The target is a Streptomyces protein described as a superoxide dismutase, and the sequence used here may be just one domain of it. Its binding site combines a β-sheet face of aromatic and polar side chains with a helical stretch rich in leucine.

Target sequence: MYVVNLHPDPAHGRWAGDVGAALWGAVRSRHGVEHIYAQPAPSGAAVLFLCQPTLADAERAADDVLARCPARFTRGSVVPLTMLVELLAYESNPW

The starting binder is a 120-residue nanobody: EVQLLESGGGEVQPGGSLRLSCAASGFTVSKSIMSWYRQAPGKQREWVSVIITPSMTTYAESVKGRFTISRDNAKNTLYLQMSSLRAEDTAVYYCAKPKFDFDLATPSYWGQGTLVTVKP

Residues are numbered sequentially along each chain, not by an antibody scheme. Initially, the binder's CDR2 loop meets target H35, Y37, F49 and L81, its framework lies against the helix around target L88, and CDR3 reaches target N5, H7 and S77. All structures and all gains or losses in binding are computed predictions, unconfirmed by measurement.

## Variant 1: D103I

The D103I change in CDR3 seems to hurt predicted binding. The aspartate rests against target G76 and S77, hydrogen bonding to the serine's backbone and side chain. Isoleucine cannot make these bonds and only grazes target N5. The binder also moves, losing hydrogen bonds to target Q39 and H7 while gaining contacts elsewhere. Lost polar anchoring probably explains the cost, and the starting design remains the running best.

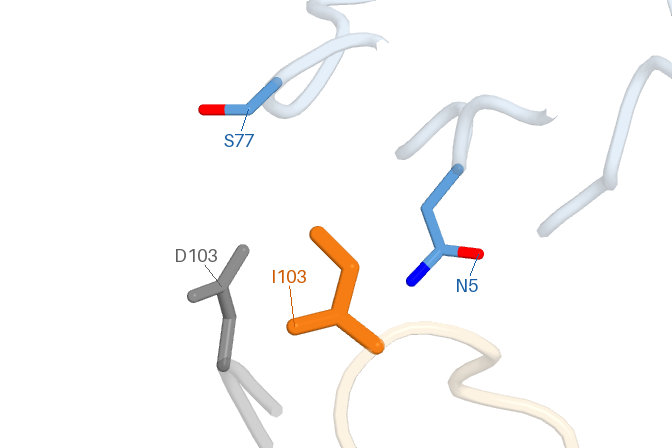
D103I near target N5 and S77, with the old binder laid onto the new pose; in close-ups the old side chain is gray, the new one orange and target residues blue. In every panel, a dashed line is a polar contact in that particular model; the description keeps to bonds found in a majority of the models.

## Variant 2: S32I and D103Q

The S32I and D103Q variant is expected to bind on par with the running best. In CDR1, isoleucine gives up the serine's hydrogen bond to target Q39. Glutamine at 103 keeps a bond to the backbone of target S77, and binder F100 gains packing on the sheet, which may offset the losses. Neither mutation is kept.

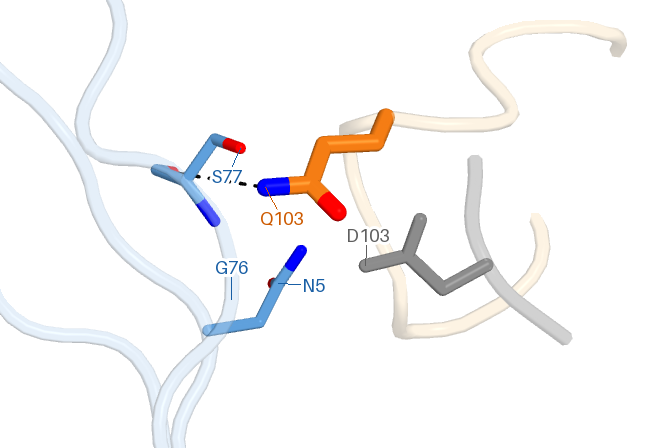
D103Q beside target N5, G76 and S77, with the old binder laid onto the new pose.

## Variant 3: M56I and T58R

Consider M56I and T58R, both in CDR2: together they are predicted to help binding. Isoleucine keeps the methionine's contact with target L81, while the long arginine lies against target V85, which threonine scarcely reaches. Binder W47 also gains contact with that valine. Better coverage of the helix plausibly outweighs the hydrogen bonds lost to target Q39 and H7, though neither mutation can be credited alone. Both enter the running best.

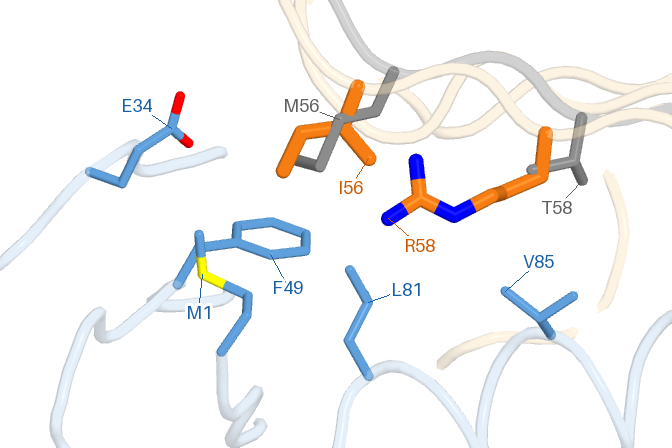
M56I and T58R among target residues including F49, L81 and V85.

## Variant 4: F102W

For the binder carrying F102W, modelled association with the target is on par with the running best. This CDR3 phenylalanine touches target L84 and L87, whereas the larger tryptophan lies against target H7 and G76. One packing surface appears to substitute for another, and phenylalanine stays.

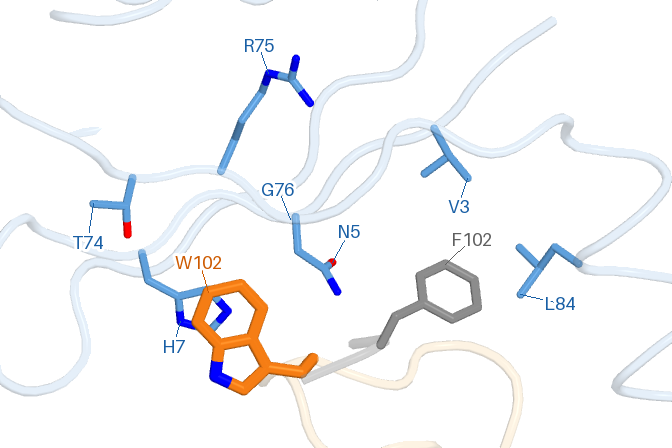
F102W among target residues including H7, G76 and L84.

## Variant 5: I56V

Assessed for binding, the I56V variant is predicted to hold the target about as strongly as the running best. Valine, one carbon smaller, contacts target M1 in place of L81. The position seems to accept either branched hydrophobic residue, and isoleucine is retained.

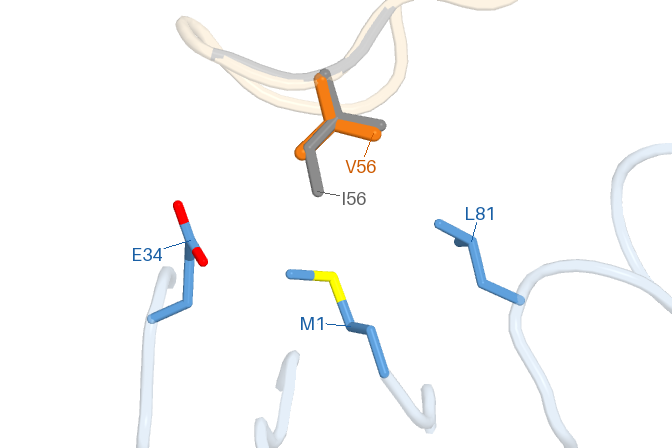
I56V with target M1, E34 and L81.

## Variant 6: F100Y

The F100Y change appears to weaken computed binding. The CDR3 phenylalanine sits against target V47, and its backbone hydrogen bonds to target N5. Tyrosine keeps no consistent contact with the target. Its added hydroxyl may be hard to accommodate beside a nonpolar valine, displacing ring and backbone together. The mutation is dropped.

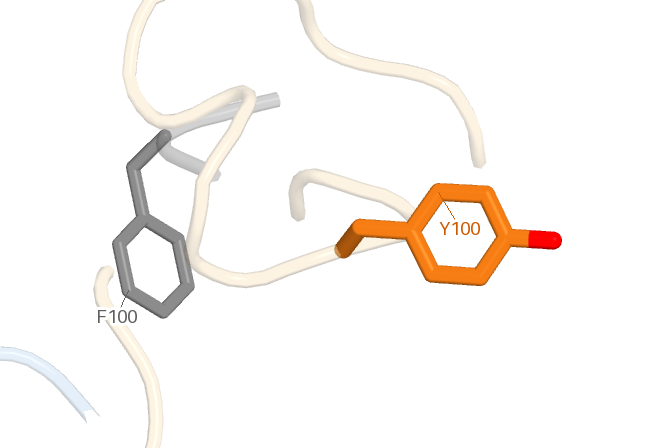
F100Y with the old binder laid onto the new pose and no target residue near enough to draw.

## Variant 7: T53Q

The T53Q variant is expected to bind far more weakly than the running best. In CDR2, the compact threonine fits against the rings of target H35 and F49. With glutamine, the binder cannot be placed reliably, so its new contacts are unknown. A longer, more polar side chain may simply not fit here. Threonine stays.

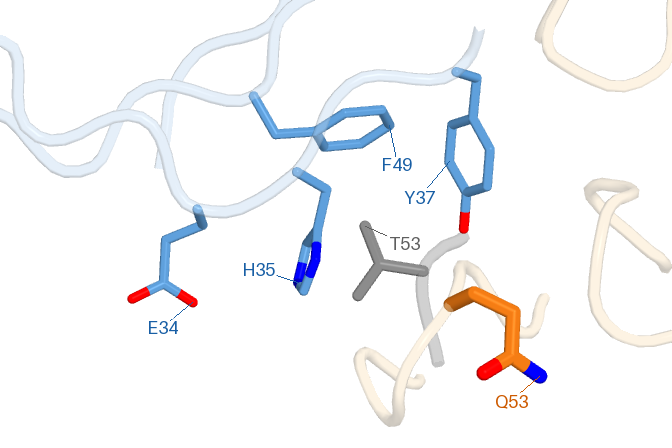
T53Q with target E34, H35, Y37 and F49.

## Variant 8: D101S

Take D101S in CDR3, which leaves predicted binding essentially unchanged. The aspartate leans on target N5, and the shorter serine only brushes it, while binder I33 gains contact with target Y37. The carboxylate seems to contribute little in this setting. The mutation is not adopted.

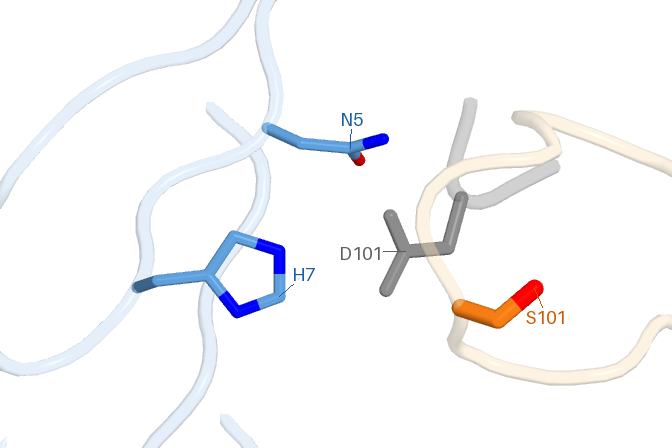
D101S near target N5 and H7.

## Variant 9: I33E and D101N

For the binder carrying I33E and D101N, predicted association is strongly disfavored relative to the running best. Beforehand, I33 in CDR1 lightly touches target Y37, F49 and L84, and binder D101 meets target N5; afterwards, no dependable bound arrangement emerges. Since position 101 tolerates serine, a charge facing that hydrophobic patch is the likelier cause, although neither mutation is tested alone. Both are discarded.

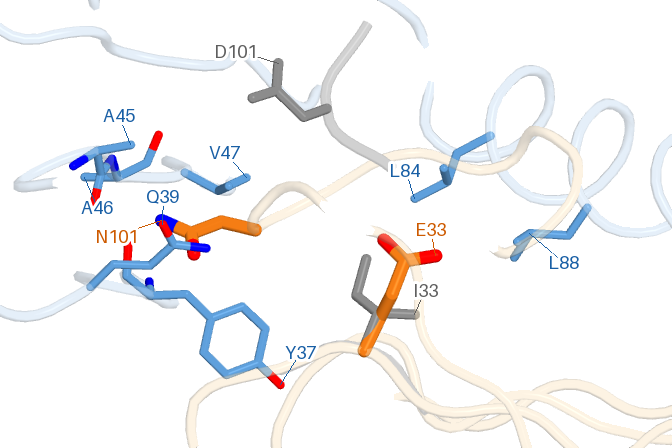
I33E and D101N laid onto the earlier design's pose, near target Y37, Q39, V47, L84 and L88.

## Variant 10: P54Y and D103H

When binding is modelled for P54Y with D103H, the variant holds the target far less strongly than the running best. Tyrosine preserves the proline's contact with target H35, but removes a ring that may hold CDR2 in shape. At 103, the aspartate by now rests against target H7, whereas histidine only skims target N5. Either mutation could be responsible, and neither is kept.

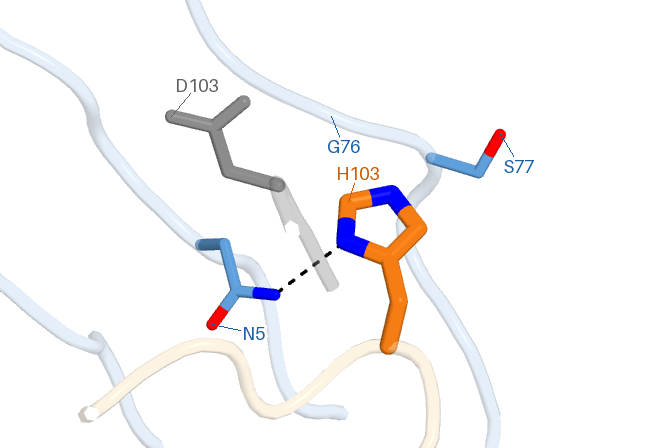
D103H near target N5, G76 and S77, with the old binder laid onto the new pose.

## Variant 11: K31D

The K31D change in CDR1 seems to help predicted binding. Lysine makes only glancing contact with target Y37 and A38, and aspartate likewise just reaches target Y37. Elsewhere, binder W110 gains packing against target E91. The local contacts do not explain the gain, though replacing a positive charge with a negative one may alter longer-range electrostatics. K31D joins the running best.

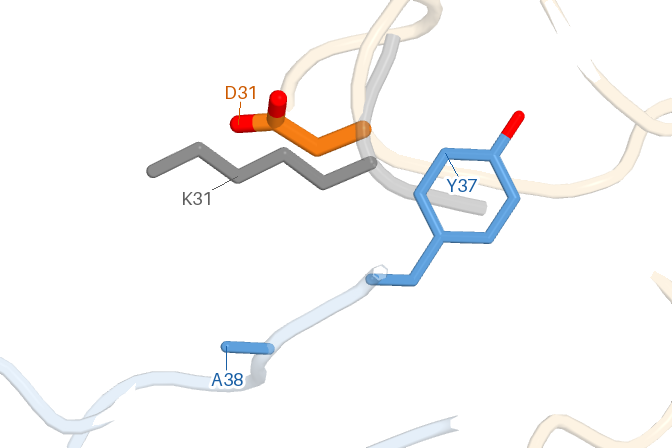
K31D beside target Y37 and A38.

## Variant 12: P54S

The P54S variant is predicted to bind more weakly than the running best. Serine loses the proline's contact with target H35, and binder W110 parts from target E91, despite new CDR3 contacts with target V47 and L87. Together with the tyrosine variant, this suggests that proline supplies loop shape as well as packing. Proline is retained.

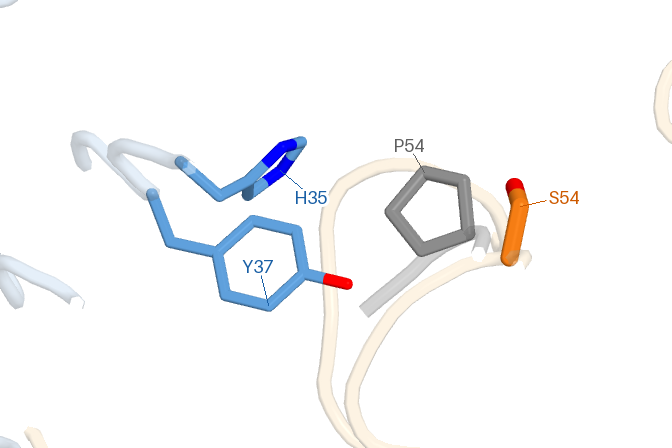
P54S beside target H35 and Y37.

## Variant 13: R58Q and P98I

Now consider R58Q with P98I, a pair that makes little difference to predicted binding. Glutamine retains only a trace of the arginine's contact with target V85, while isoleucine in CDR3 covers target L88 as proline does. Both mutations may be tolerated, or their effects may cancel. Neither is carried forward.

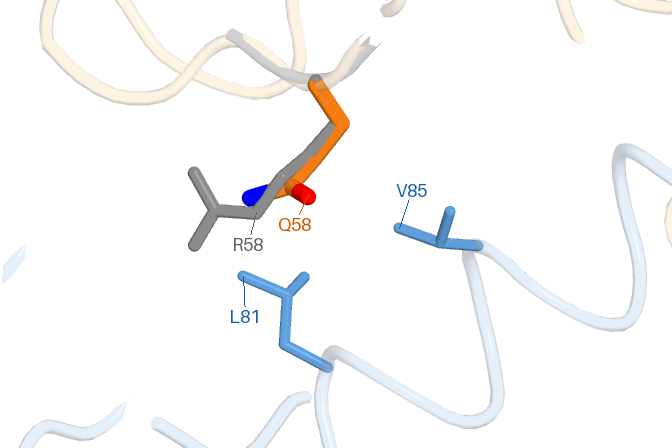
R58Q near target L81 and V85.

## Variant 14: K99D

For the binder carrying K99D, computed association is favored over the running best. The CDR3 lysine only approaches target E91, and the aspartate is similarly marginal near target Q39. Its neighbors gain more: binder D101 hydrogen bonds to target S43, and binder L104 settles against target N5 and V47, although W110 loses target E91. The benefit may therefore come from better seating of the loop on the sheet. This variant becomes the running best.

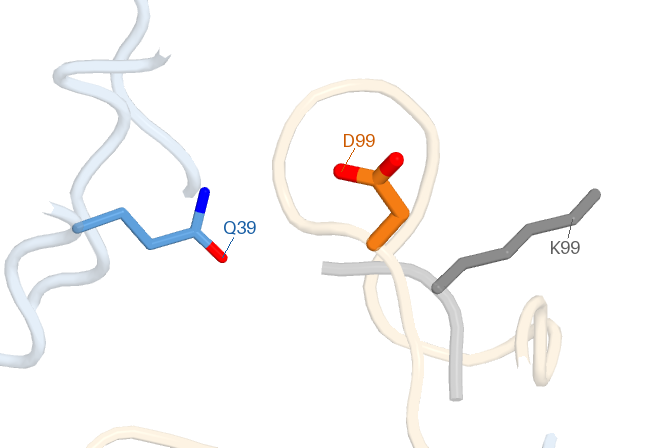
K99D near target Q39, with the old binder laid onto the new pose.

## Variant 15: T53S and L104G

Evaluated for binding, the T53S and L104G variant is predicted to be weaker than the running best. Serine, lacking threonine's methyl group, keeps target F49 but loses H35. Glycine has no side chain to replace the leucine against target N5 and V47. The binder repositions, with CDR1 gaining backbone bonds to target Q39 while F100 loses its bond to target N5 and some packing. Either truncation could loosen the fit, and both are dropped.

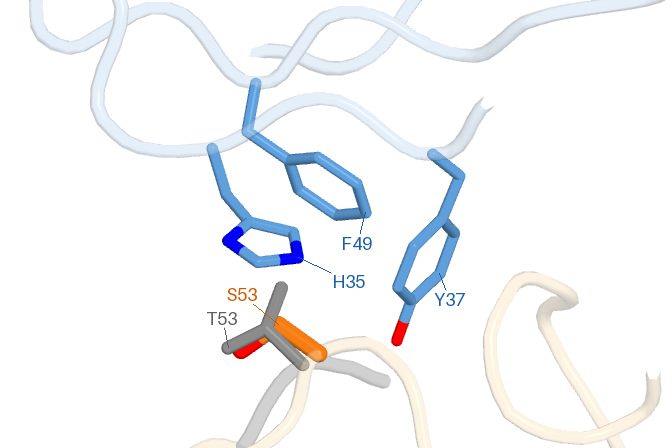
T53S with target H35, Y37 and F49.

## Variant 16: D31Y and S35L

The D31Y and S35L changes in CDR1 seem to hurt predicted binding greatly. Tyrosine at 31 remains peripheral, like the aspartate. Leucine at 35 meets target L88 more fully than serine does, but the binder's framework Y37 loses its hydrogen bond to that residue's backbone and its contact with target S92. Crowding by leucine is one possible cause, and loss of the favorable aspartate another. Neither mutation is kept.

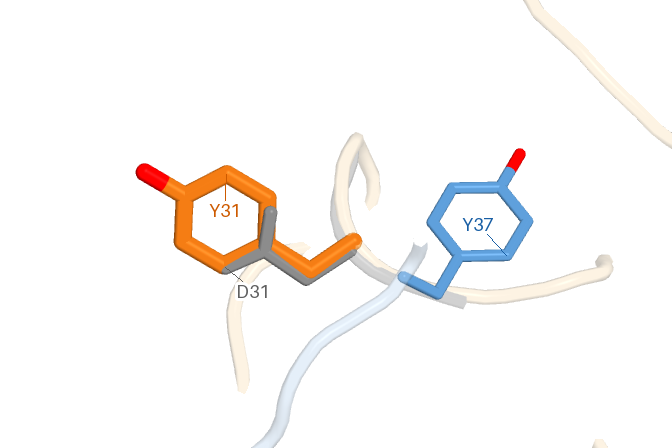
D31Y beside target Y37.

## Variant 17: T53S and A105P

The T53S and A105P variant is expected to bind far more weakly than the running best. This time serine keeps target H35 and hydrogen bonds to target E34, but loses F49. In CDR3, proline contacts target L84 where alanine meets L87, and binder F100 loses its backbone bond to target N5. Proline may distort the loop, while serine again fails to span both target rings. Their shares cannot be separated, and the running best stands.

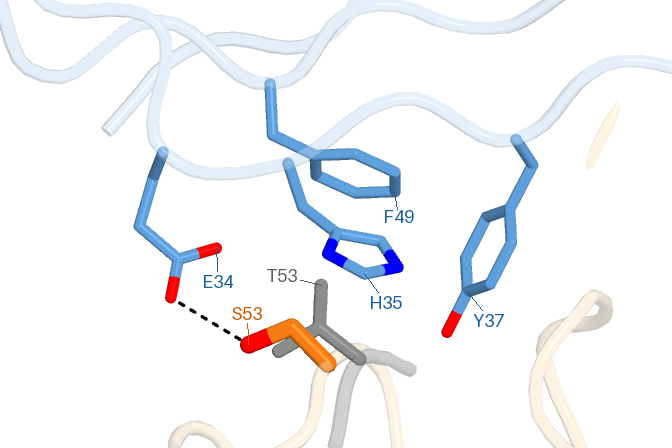
T53S with target E34, H35, Y37 and F49.

## Variant 18: D101E

Turn to D101E, which leaves modelled binding about the same. The aspartate's hydrogen bond to target S43 gives way to one from the glutamate's backbone to target H7, and binder D99 gains a bond to target Q39. The exchange appears roughly even, so aspartate stays.

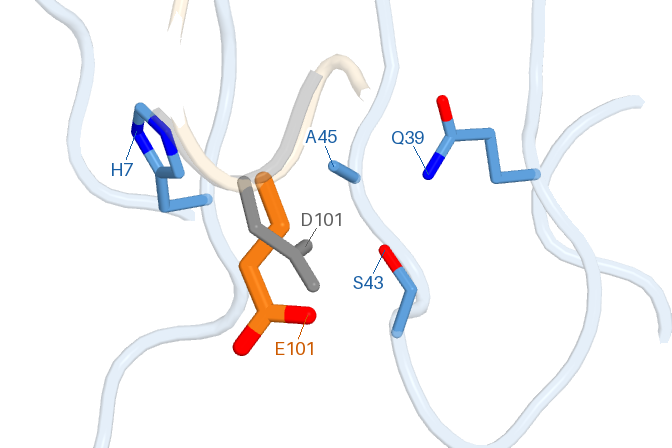
D101E among target H7, Q39, S43 and A45.

## What the target favors

The best design overall is variant 14, carrying K31D, M56I, T58R and K99D. It is predicted to bind far better than the starting design, and its interface is modelled with confidence.

Final sequence: EVQLLESGGGEVQPGGSLRLSCAASGFTVSDSIMSWYRQAPGKQREWVSVIITPSITRYAESVKGRFTISRDNAKNTLYLQMSSLRAEDTAVYYCAKPDFDFDLATPSYWGQGTLVTVKP

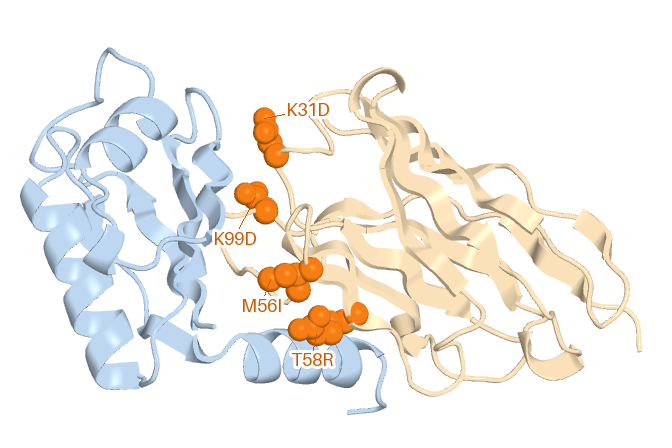
The final complex, with the target pale blue, the binder pale orange and side chains that differ from the start as orange spheres.

Along the target's helix, the predictions favor broad, largely nonpolar coverage. Binder W47, V50, I56 and R58 together cover target L81, V85, L88 and A89, while binder Y37 hydrogen bonds to the backbone of target L88. Position 56 accepts isoleucine or valine.

On the sheet, they favor precise shapes. Binder I52 lies against target F49 and L81 and makes a backbone bond to target Y37. Beside it, a compact threonine at 53 spans target H35 and F49, and a rigid proline is preferred at 54. In CDR3, phenylalanine at 100 and leucine at 104 supply hydrophobic surface around target V47. Aspartate is favored over lysine at binder positions 31 and 99 despite little direct contact, whereas 101 and 102 allow some variation.

The predictions argue against tyrosine at binder position 100, glutamine at 53, serine at 54 and isoleucine in place of a hydrogen-bonding residue at 103. Less certainly, because the mutations come in pairs, they also discourage a negative charge at 33, bulk at 35, shortening of 53 or 104, and proline at 105.